A glutamate on one of the target's helices sits at the centre of this epitope, with a lysine on either side and hydrophobic residues on the preceding turns. The target is a type IV restriction endonuclease Mrr domain-containing protein, and the binder is an antibody Fv. All structures and binding effects described here come from computational prediction, not from experiment.

Target sequence: MANANSENRRVGRKFQELVQMILKEKYNTYFEQEAAIPIGRPPKDHKFDLANTDRSIVAECKCYKWTESENVPSAKLMGLNEAVFYFGFLPDGTKKILCMKKAVSPGKSETLAEYYVRVYGHLLRDISVFEISDEGTIKVIRSGAAE

Starting binder: VH: QVQLQESGPGLVKPSETLSLTCTVSGGSVSSSDYYWGWIRQPPGKGLEWIGSIKLSRFIYYNPSLKSRVTISVDTSKNQFSLKMNSMTAADTAVYYCARLINRIDDDGIFHLGRAIDYWGQGTLVTVSS VL: QSALTQPPSVSGAPGQRVAISCTGSSAKDSNYPHIHWYQQLPRTAPKLLIYGDGSRASGVPDRFSGSQSGTSASLVITGLQPEDEADYFCQSLDVSLNASVFGTGTKVTVL

Co-folded model of the target and the binder:
Amino acid sequence: MANANSENRRVGRKFQELVQMILKEKYNTYFEQEAAIPIGRPPKDHKFDLANTDRSIVAECKCYKWTESENVPSAKLMGLNEAVFYFGFLPDGTKKILCMKKAVSPGKSETLAEYYVRVYGHLLRDISVFEISDEGTIKVIRSGAAE
Amino acid sequence: QVQLQESGPGLVKPSETLSLTCTVSGGSVSSSDYYWGWIRQPPGKGLEWIGSIKLSRFIYYNPSLKSRVTISVDTSKNQFSLKMNSMTAADTAVYYCARLINRIDDDGIFHLGRAIDYWGQGTLVTVSS
Amino acid sequence: QSALTQPPSVSGAPGQRVAISCTGSSAKDSNYPHIHWYQQLPRTAPKLLIYGDGSRASGVPDRFSGSQSGTSASLVITGLQPEDEADYFCQSLDVSLNASVFGTGTKVTVL
């Protein structure tokens, strides 16, 4: 029988597959799941959720929700910051995308991705934040490009 | 204005290969924005997607037809083509070429879906001995 | 074989409202991100009516509207007109198969 952890892993994998297809359509290139990229000194492989063949585009997929009490899921947001930390070791010029599942709450005027960018956006440098719905839409919450 | 025009034989013998070409005017088959596809409709019946191609490299086929279908692009003639092997009477249908798009709306939001925004007029292909 | 099921026919008198359903039949978390609608008048090619986001294609009257909830979509025609007598098809992308799929089709009859 599936349990809460098994269901969460299934939902996360389905979201990553959706993101993989969307990024392929948007950037006209194939994306590898669980892409090993050597980072650090000495270099060791780190598996990013998605990267294209030449590693010019690298993405992390997070499908977090507001808590049942409609509060910030602070422990989950640490996972977002961890992804940001690893992105920091990629070569300059790499397009870095944090793909967050659209998460709404009745008592909130903003989505979880909008909240994350409002609070942490000043630390994201060249990282883009995409919000992706179950219907396969992309909303760019933050562009990482210098403008 | 984009226009799509099918060309090819109207009659094919059983076991032979169907070869159809779609000529595109008012747009480019090399576009990074569009898939180019084939759809068929047996007389009095529903629509069946056969396959689609983008940039000569992203090629997808209906799983039930995949073993006998090839779609290709000729960029110099601004055309795309369908070959379907081993034709039978069940393959008698009107064949349409089409353009498919993932919509970007007025707010700049990308929508995955591959809508068919342009259709050819269709060409009847009869498979008969 | 079609993953999208429609009623074979619906009918209404002029001025009435009709609705056509389109339902994914094999949906274990199958994703049909946007379900589009097409009208096919007799002896013509289909034409796009409604994008899956609810937007109308160019020239489509506002008496046509579309909505989607999960794997179910609906096309609604209000103020039914004699020229609306046609076949209607839904279509989407089956994300798990990376394949475009059509619904089974619905004939609308204007009484």
């Amino acid at each position: 029988m599936a349990n809460a952890n098994s269901e969460n892993r299934r939902v996360g994998r389905k979201f990553q597959e959706l993101v993989q297809m969307i990024l392929k359509e948007k950037y006209n290139t194939y994306f590898e799941q669980e892409a090993a990229i050597p980072i650090g000194r000495p270099p060791k492989d780190h598996k990013f959720d998605l990267a294209n063949t030449d590693r010019s585009i690298v993405a992390e997929c997070k499908c977090y929700k507001w808590t049942e009490s409609e509060n910030v899921p602070s422990a989950k947001l640490m996972g977002l910051n961890e992804a940001v930390f690893y992105f920091g070791f990629l070569p300059d010029g790499t397009k870095k995308i944090l793909c967050m599942k659209k998460a709404v709450s009745p008592g909130k005027s903003e989505t979880l991705a909008e909240y994350y960018v409002r609070v942490y956006g000043h630390l994201l440098r060249d990282i883009s934040v995409f919000e992706i719905s179950d219907e396969g839409t992309i909303k760019v919450i933050r562009s990482g490009a210098a403008e | 204005q984009v226009q799509l025009q099918e060309s090819g034989p109207g009659l094919v013998k059983p076991s032979e290969t169907l070869s159809l070409t779609c000529t595109v005017s008012g747009g480019s088959v090399s576009s990074s924005d569009y898939y180019w596809g084939w759809i068929r409709q047996p007389p009095g019946k529903g629509l069946e997607w056969i396959g689609s191609i983008k940039l000569s490299r992203f090629i997808y086929y209906n799983p039930s037809l995949k073993s006998r279908v090839t779609i290709s692009v000729d960029t110099s003639k601004n055309q795309f083509s369908l070959k379907m092997n081993s034709m039978t009477a069940a393959d008698t249908a009107v064949y349409y070429c089409a353009r498919l798009i993932n919509r970007i709306d007025d707010d700049g939001i990308f929508h995955l879906g591959r809508a068919i925004d342009y259709w050819g007029q269709g060409t009847l292909v009869t498979v008969s001995s | 074989q079609s993953a999208l099921t429609q009623p074979p026919s619906v009918s209404g008198a002029p001025g009435q409202r009709v609705a056509i359903s389109c339902t994914g039949s094999s949906a274990k978390d199958s994703n049909y991100p946007h379900i589009h609608w097409y009208q096919q008048l007799p002896r013509t090619a289909p034409k796009l009516l409604i994008y899956g986001d609810g937007s109308r294609a160019s020239g489509v009257p506002d008496r046509f509207s579309g909505s989607q909830s999960g794997t179910s979509a609906s096309l609604v025609i209000t103020g039914l007109q004699p020229e609306d007598e046609a076949d209607y098809f839904c279509q989407s992308l089956d994300v798990s198969l990376n394949a475009s799929v059509f619904g089974t089709g619905t004939k609308v009859t204007v009484l």

Numbering is sequential along each chain and follows no antibody scheme. Binder residues are marked heavy or light, and unmarked residues belong to the target. Each mutant is built on, and compared with, the baseline, which is the best design so far.

Initially, heavy Y35, K54, N102 and R114 converge on the central glutamate, E25. CDR-H2 covers the loop from N28 to Y30, CDR-H3 pairs with the strand at G136 and I138, and the light chain touches R10, K14, M21 and E135.

In silico, the mutant with heavy Y35→T and heavy F58→W falls far below the baseline in affinity, and no reliable complex emerges. In the baseline, heavy Y35 of CDR-H1 hydrogen-bonds to E25 and rests against it, while heavy F58 of CDR-H2 lies on N28, T29 and Y30. Threonine has less reach and tryptophan needs more room, but their effects cannot be separated.

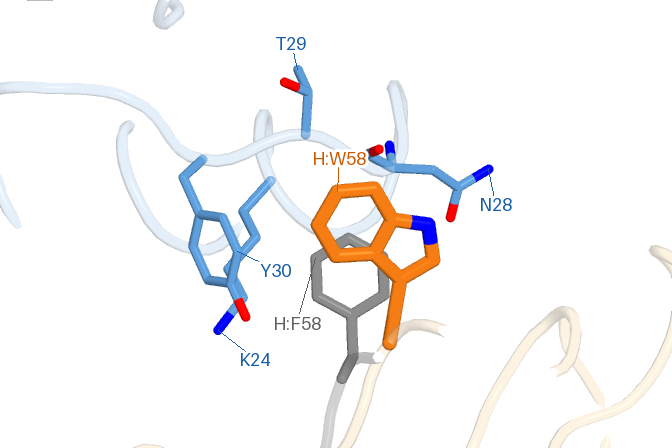
Heavy F58→W beside K24, N28, T29 and Y30, with the old side chain gray, the new one orange and target residues blue. Dashes in these pictures mark polar contacts in a single prediction; the text goes by what most predictions agree on, which may be fewer bonds.

For heavy Y60→D with heavy F110→E, the prediction is strongly affinity-reducing, with the binding mode unresolved. Heavy Y60 in CDR-H2 normally hydrogen-bonds to K24. Heavy F110 in CDR-H3 contacts I22 and I138 and shares a backbone hydrogen bond with the latter. A carboxylate plausibly suits these isoleucines poorly, although either edit could be responsible.

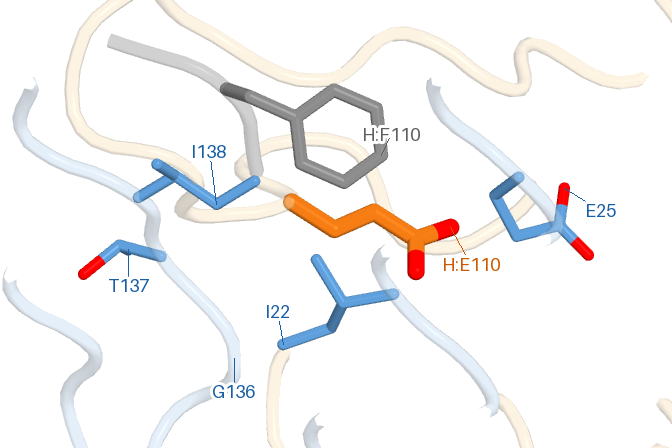
Heavy F110→E, overlaid on the baseline pose, with I22, E25 and I138.

Heavy N102→Y, light P33→K and light N98→F together return a large predicted loss and no dependable pose. The original residues respectively hydrogen-bond to E25 from CDR-H3, touch E135 from CDR-L1 and touch M21 from CDR-L3. Two aromatic rings in place of small amides may crowd the helix, but no edit is isolated.

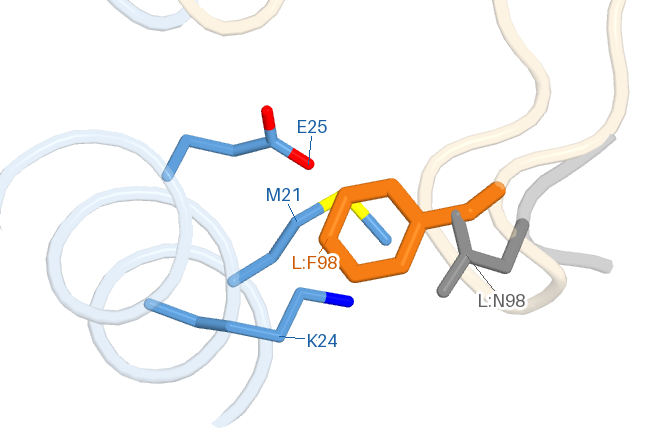
Light N98→F, overlaid on the baseline pose, with M21, K24 and E25.

Taken alone, light N98→K is expected to bind less tightly than the baseline. The lysine lies against M21 just as the asparagine does, so lost packing does not explain the decline. A likelier cause is the positive charge it brings near K24.

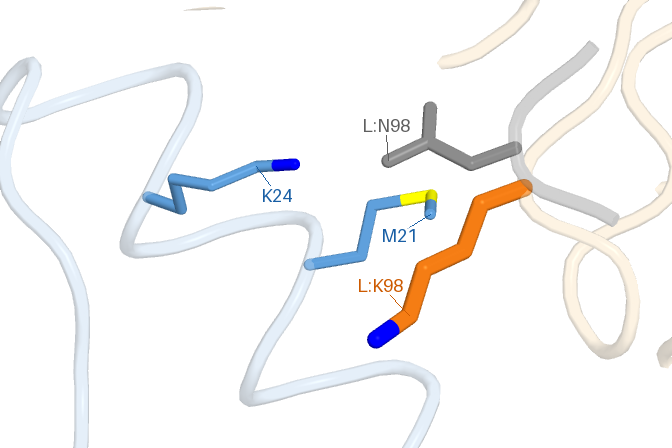
Light N98→K with M21 and K24.

The binder bearing light N31→Q and light P33→L outperforms the baseline in the model, and both CDR-L1 edits are carried forward. The longer glutamine settles against K14, which the asparagine only grazes. The leucine keeps the proline's contact with E135 and also reaches L18. Light H34 gains hydrogen bonds to the E135 backbone and T137, and heavy R57 gains one to Y30, while light D29 loses its salt bridge with R10. Fuller coverage of the helix probably helps, though the credit belongs to the pair.

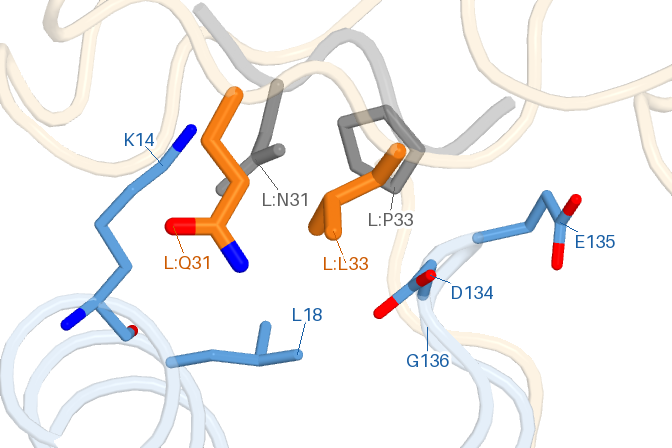
Light P33→L and light N31→Q with K14, L18 and E135.

Within the binder, heavy Y35→V and heavy Y60→N leave predicted affinity about the same, and the baseline is kept. The valine hardly reaches E25 and the asparagine makes no persistent contact, so both tyrosine hydrogen bonds disappear, as does that of heavy R57 to Y30. Heavy N102 now packs against E25, perhaps compensating. Neither tyrosine appears essential in this setting.

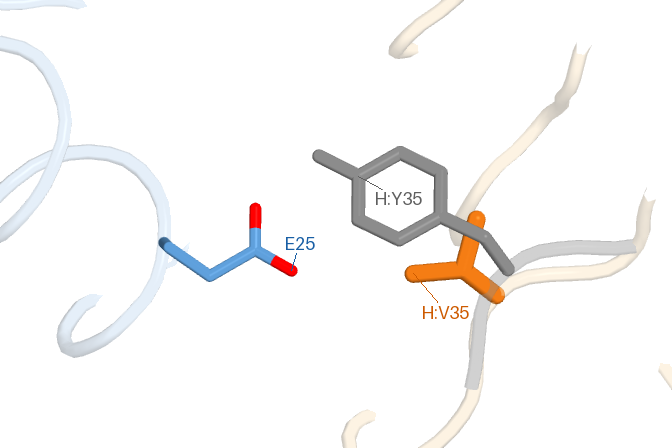
Heavy Y35→V with E25.

In silico, heavy I109→P with light L93→A and light D94→G shows a steep decline in affinity and cannot be placed reliably on the target. In the baseline, heavy I109 merely brushes T137 and I138, light L93 contacts M21, and light D94 has no lasting partner. Alanine would cover less of M21, while proline and glycine could reshape CDR-H3 and CDR-L3. The contacts do not distinguish these explanations.

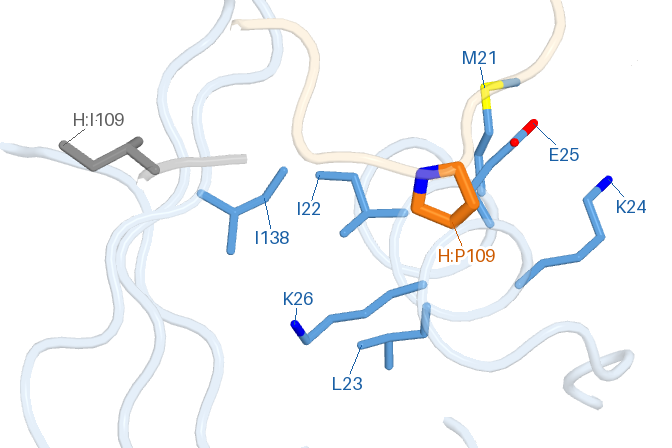
Heavy I109→P, overlaid on the baseline pose, with I22, E25, K26 and I138.

Heavy Y35→V combined with heavy R114→A is predicted to be severely affinity-reducing, and its pose is uncertain. In the baseline, heavy R114 of CDR-H3 forms a salt bridge with E25, despite lying near the positive K24. Because the same valine is tolerated alongside heavy Y60→N, suspicion falls on losing the arginine, or on removing two partners of E25 at once.

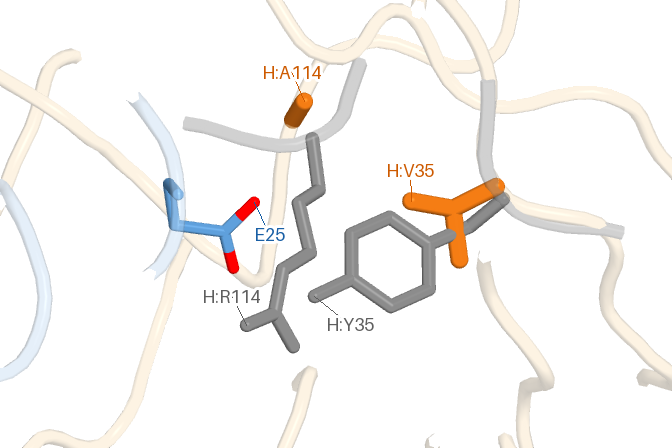
Heavy R114→A and heavy Y35→V, overlaid on the baseline pose, with E25.

For heavy L112→K, the computed verdict is a large loss, with no credible complex. This CDR-H3 leucine nestles among M21, I22, E25 and G136, and its backbone hydrogen-bonds to that of G136. As the only edit, the lysine accounts for the result. Burying a charge between helix and strand probably costs more than the nearby E25 can repay.

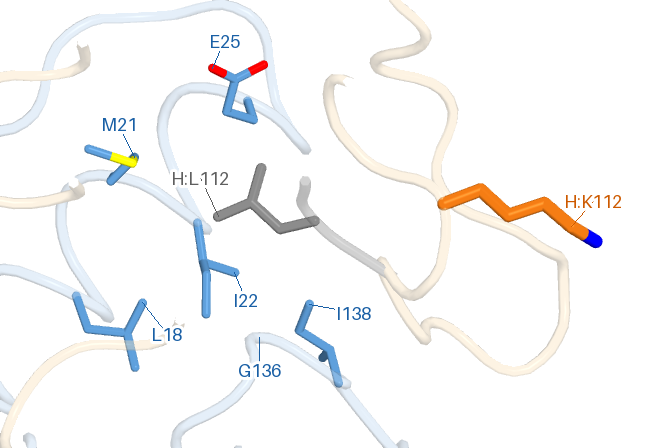
Heavy L112→K, overlaid on the baseline pose, with M21, I22, E25 and G136.

On its own, light N98→D is expected to bind more tightly than the baseline, and it is adopted. Aspartate preserves the M21 contact and adds a salt bridge with K24, which apparently outweighs its proximity to the acidic E25. Elsewhere, heavy Y60 replaces heavy F58 in packing on K24, heavy I109 and F110 close onto T137 and I22, and hydrogen bonds from heavy H111 and light H34 are lost. The opposite outcomes of lysine and aspartate suggest that this position responds to the charge of K24.

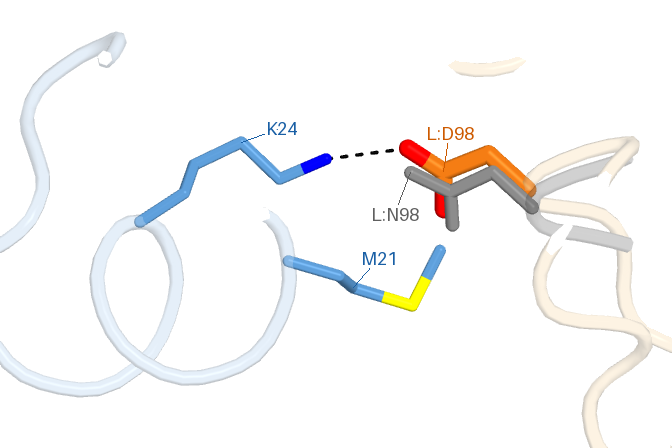
Light N98→D with M21 and K24.

The binder bearing heavy Y60→H, heavy L112→N and light D98→S greatly underperforms the baseline in the model and finds no trustworthy orientation. Heavy Y60 and light D98 both engage K24 in the baseline, and serine cannot keep the salt bridge. Asparagine also puts a polar amide where leucine meets M21 and I22. This fits the lysine result at heavy 112, without singling that position out.

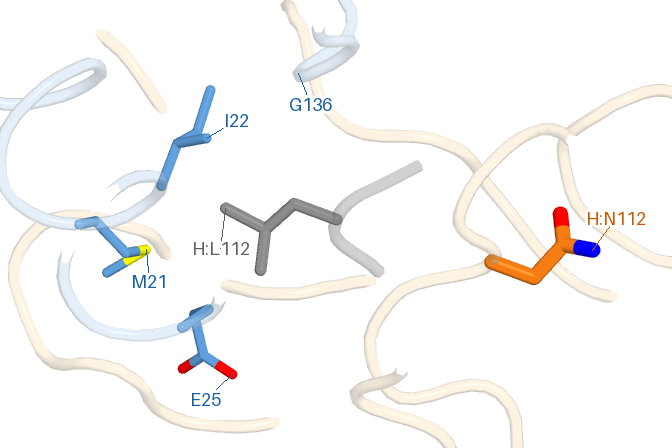
Heavy L112→N, overlaid on the baseline pose, with M21, I22, E25 and G136.

Introducing heavy F110→G and light H34→Y sharply decreases predicted affinity and leaves the arrangement of the complex undetermined. Glycine removes the ring that covers I22 and I138 and may loosen the backbone pairing with I138. Tyrosine adds bulk where the CDR-L1 histidine rests on E135. Either could disturb the fit along the strand.

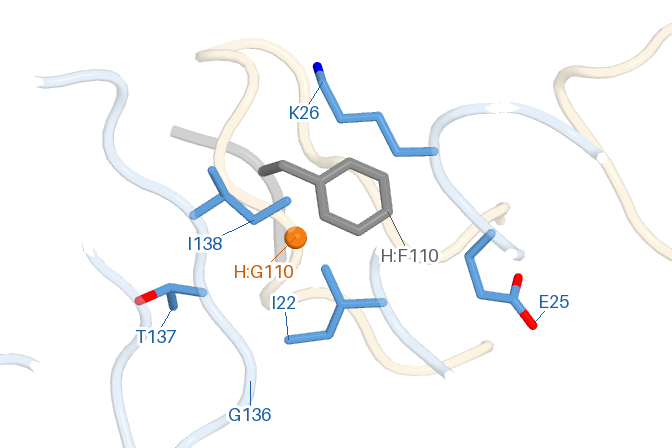
Heavy F110→G, overlaid on the baseline pose, with I22, K26 and I138.

In silico, the mutant with heavy N102→K, heavy F110→M and light V95→I has lower affinity than the baseline. The lysine packs on E25 and hydrogen-bonds to its backbone, but forms no salt bridge. The methionine keeps both interactions with I138 and loses I22, while the CDR-L3 isoleucine touches L18 and M21 as valine does. Heavy S32 also loses its hydrogen bond to N28. Poorer filling between helix and strand is one possible cause.

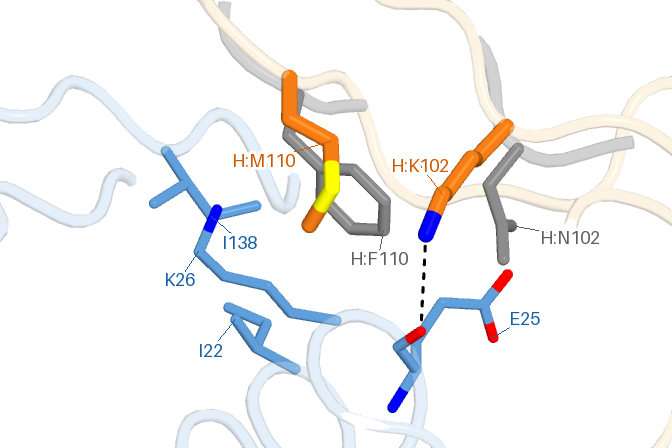
Heavy F110→M and heavy N102→K with I22, E25 and I138.

For heavy R57→E, heavy F110→V and heavy H111→S, the prediction is affinity-reducing. The valine holds no stable contact, forfeiting I22 and the backbone bond to I138, and the serine only skims T137, where histidine packs. Heavy 57 in CDR-H2 stays peripheral with either charge. CDR-H3 seems to shift: heavy I104 reaches E25 and I138 and heavy D106 pairs with K26, but heavy I109 leaves T137 and heavy L112 leaves M21. The new contacts apparently fail to make up for the old.

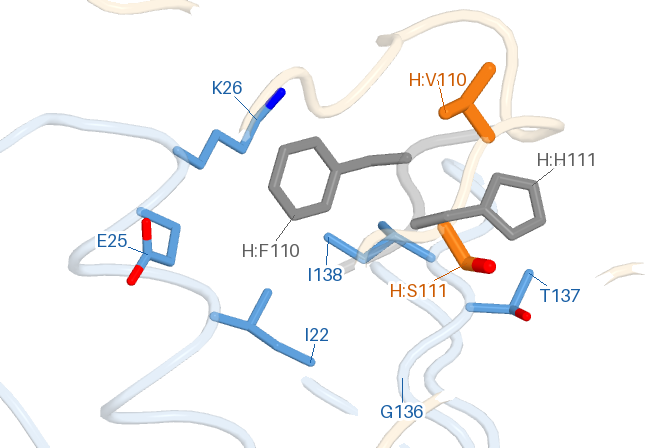
Heavy F110→V and heavy H111→S with I22, T137 and I138.

Heavy L100→M, heavy L112→V and light H34→G together return a predicted gain and enter the baseline. Heavy 100 in CDR-H3 has no sustained target contact before or after. The valine gives up M21 but retains I22, E25 and the backbone bond to G136, and the glycine largely releases E135. Heavy R57, F58 and I109 gain contacts with N28, K24 and K139 respectively, while others lapse, including heavy F110 with I22. Smaller side chains may let the loops resettle, but the contacts do not clearly explain the improvement.

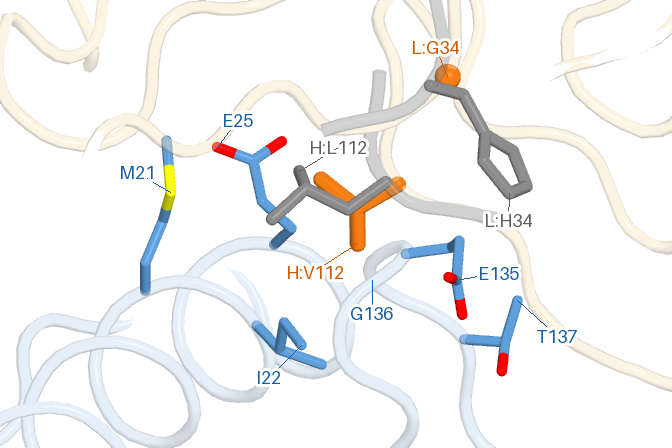
Heavy L112→V and light H34→G with M21, I22, E135 and G136.

The best design overall carries heavy L100→M and L112→V with light N31→Q, P33→L, H34→G and N98→D. Its interface is modelled with confidence, and its predicted binding is far better than that of the starting antibody.

Final binder: VH: QVQLQESGPGLVKPSETLSLTCTVSGGSVSSSDYYWGWIRQPPGKGLEWIGSIKLSRFIYYNPSLKSRVTISVDTSKNQFSLKMNSMTAADTAVYYCARMINRIDDDGIFHVGRAIDYWGQGTLVTVSS VL: QSALTQPPSVSGAPGQRVAISCTGSSAKDSQYLGIHWYQQLPRTAPKLLIYGDGSRASGVPDRFSGSQSGTSASLVITGLQPEDEADYFCQSLDVSLDASVFGTGTKVTVL

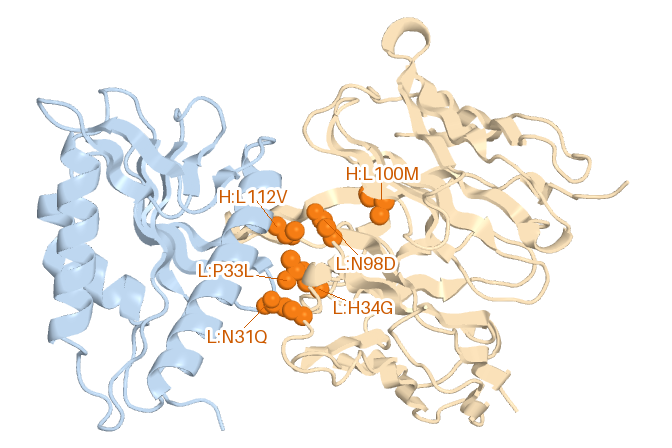
The final complex, with the target pale blue, the binder pale orange and side chains that differ from the start as orange spheres.

The predictions favor a binder that surrounds E25 with polar partners while covering the hydrophobic surface beside it. Arginine at heavy 114 supplies the salt bridge, supported by heavy N102, whereas the tyrosines at heavy 35 and 60 appear more dispensable. K24 favors a small acidic partner at light 98, where lysine is unfavorable.

Between helix and strand, the predictions favor an aliphatic residue, leucine or valine, at heavy 112, with backbone hydrogen bonds from heavy 112 and 110 to G136 and I138. Phenylalanine is the safest choice at heavy 110, since every replacement accompanies a predicted decline, although none is tested alone. Glutamine at light 31 and leucine at light 33 jointly extend coverage toward L18, and light 34 can be as small as glycine. The main things to avoid are charged or polar side chains at heavy 112, added positive charge facing K24, and stripping E25 of its arginine together with a second partner.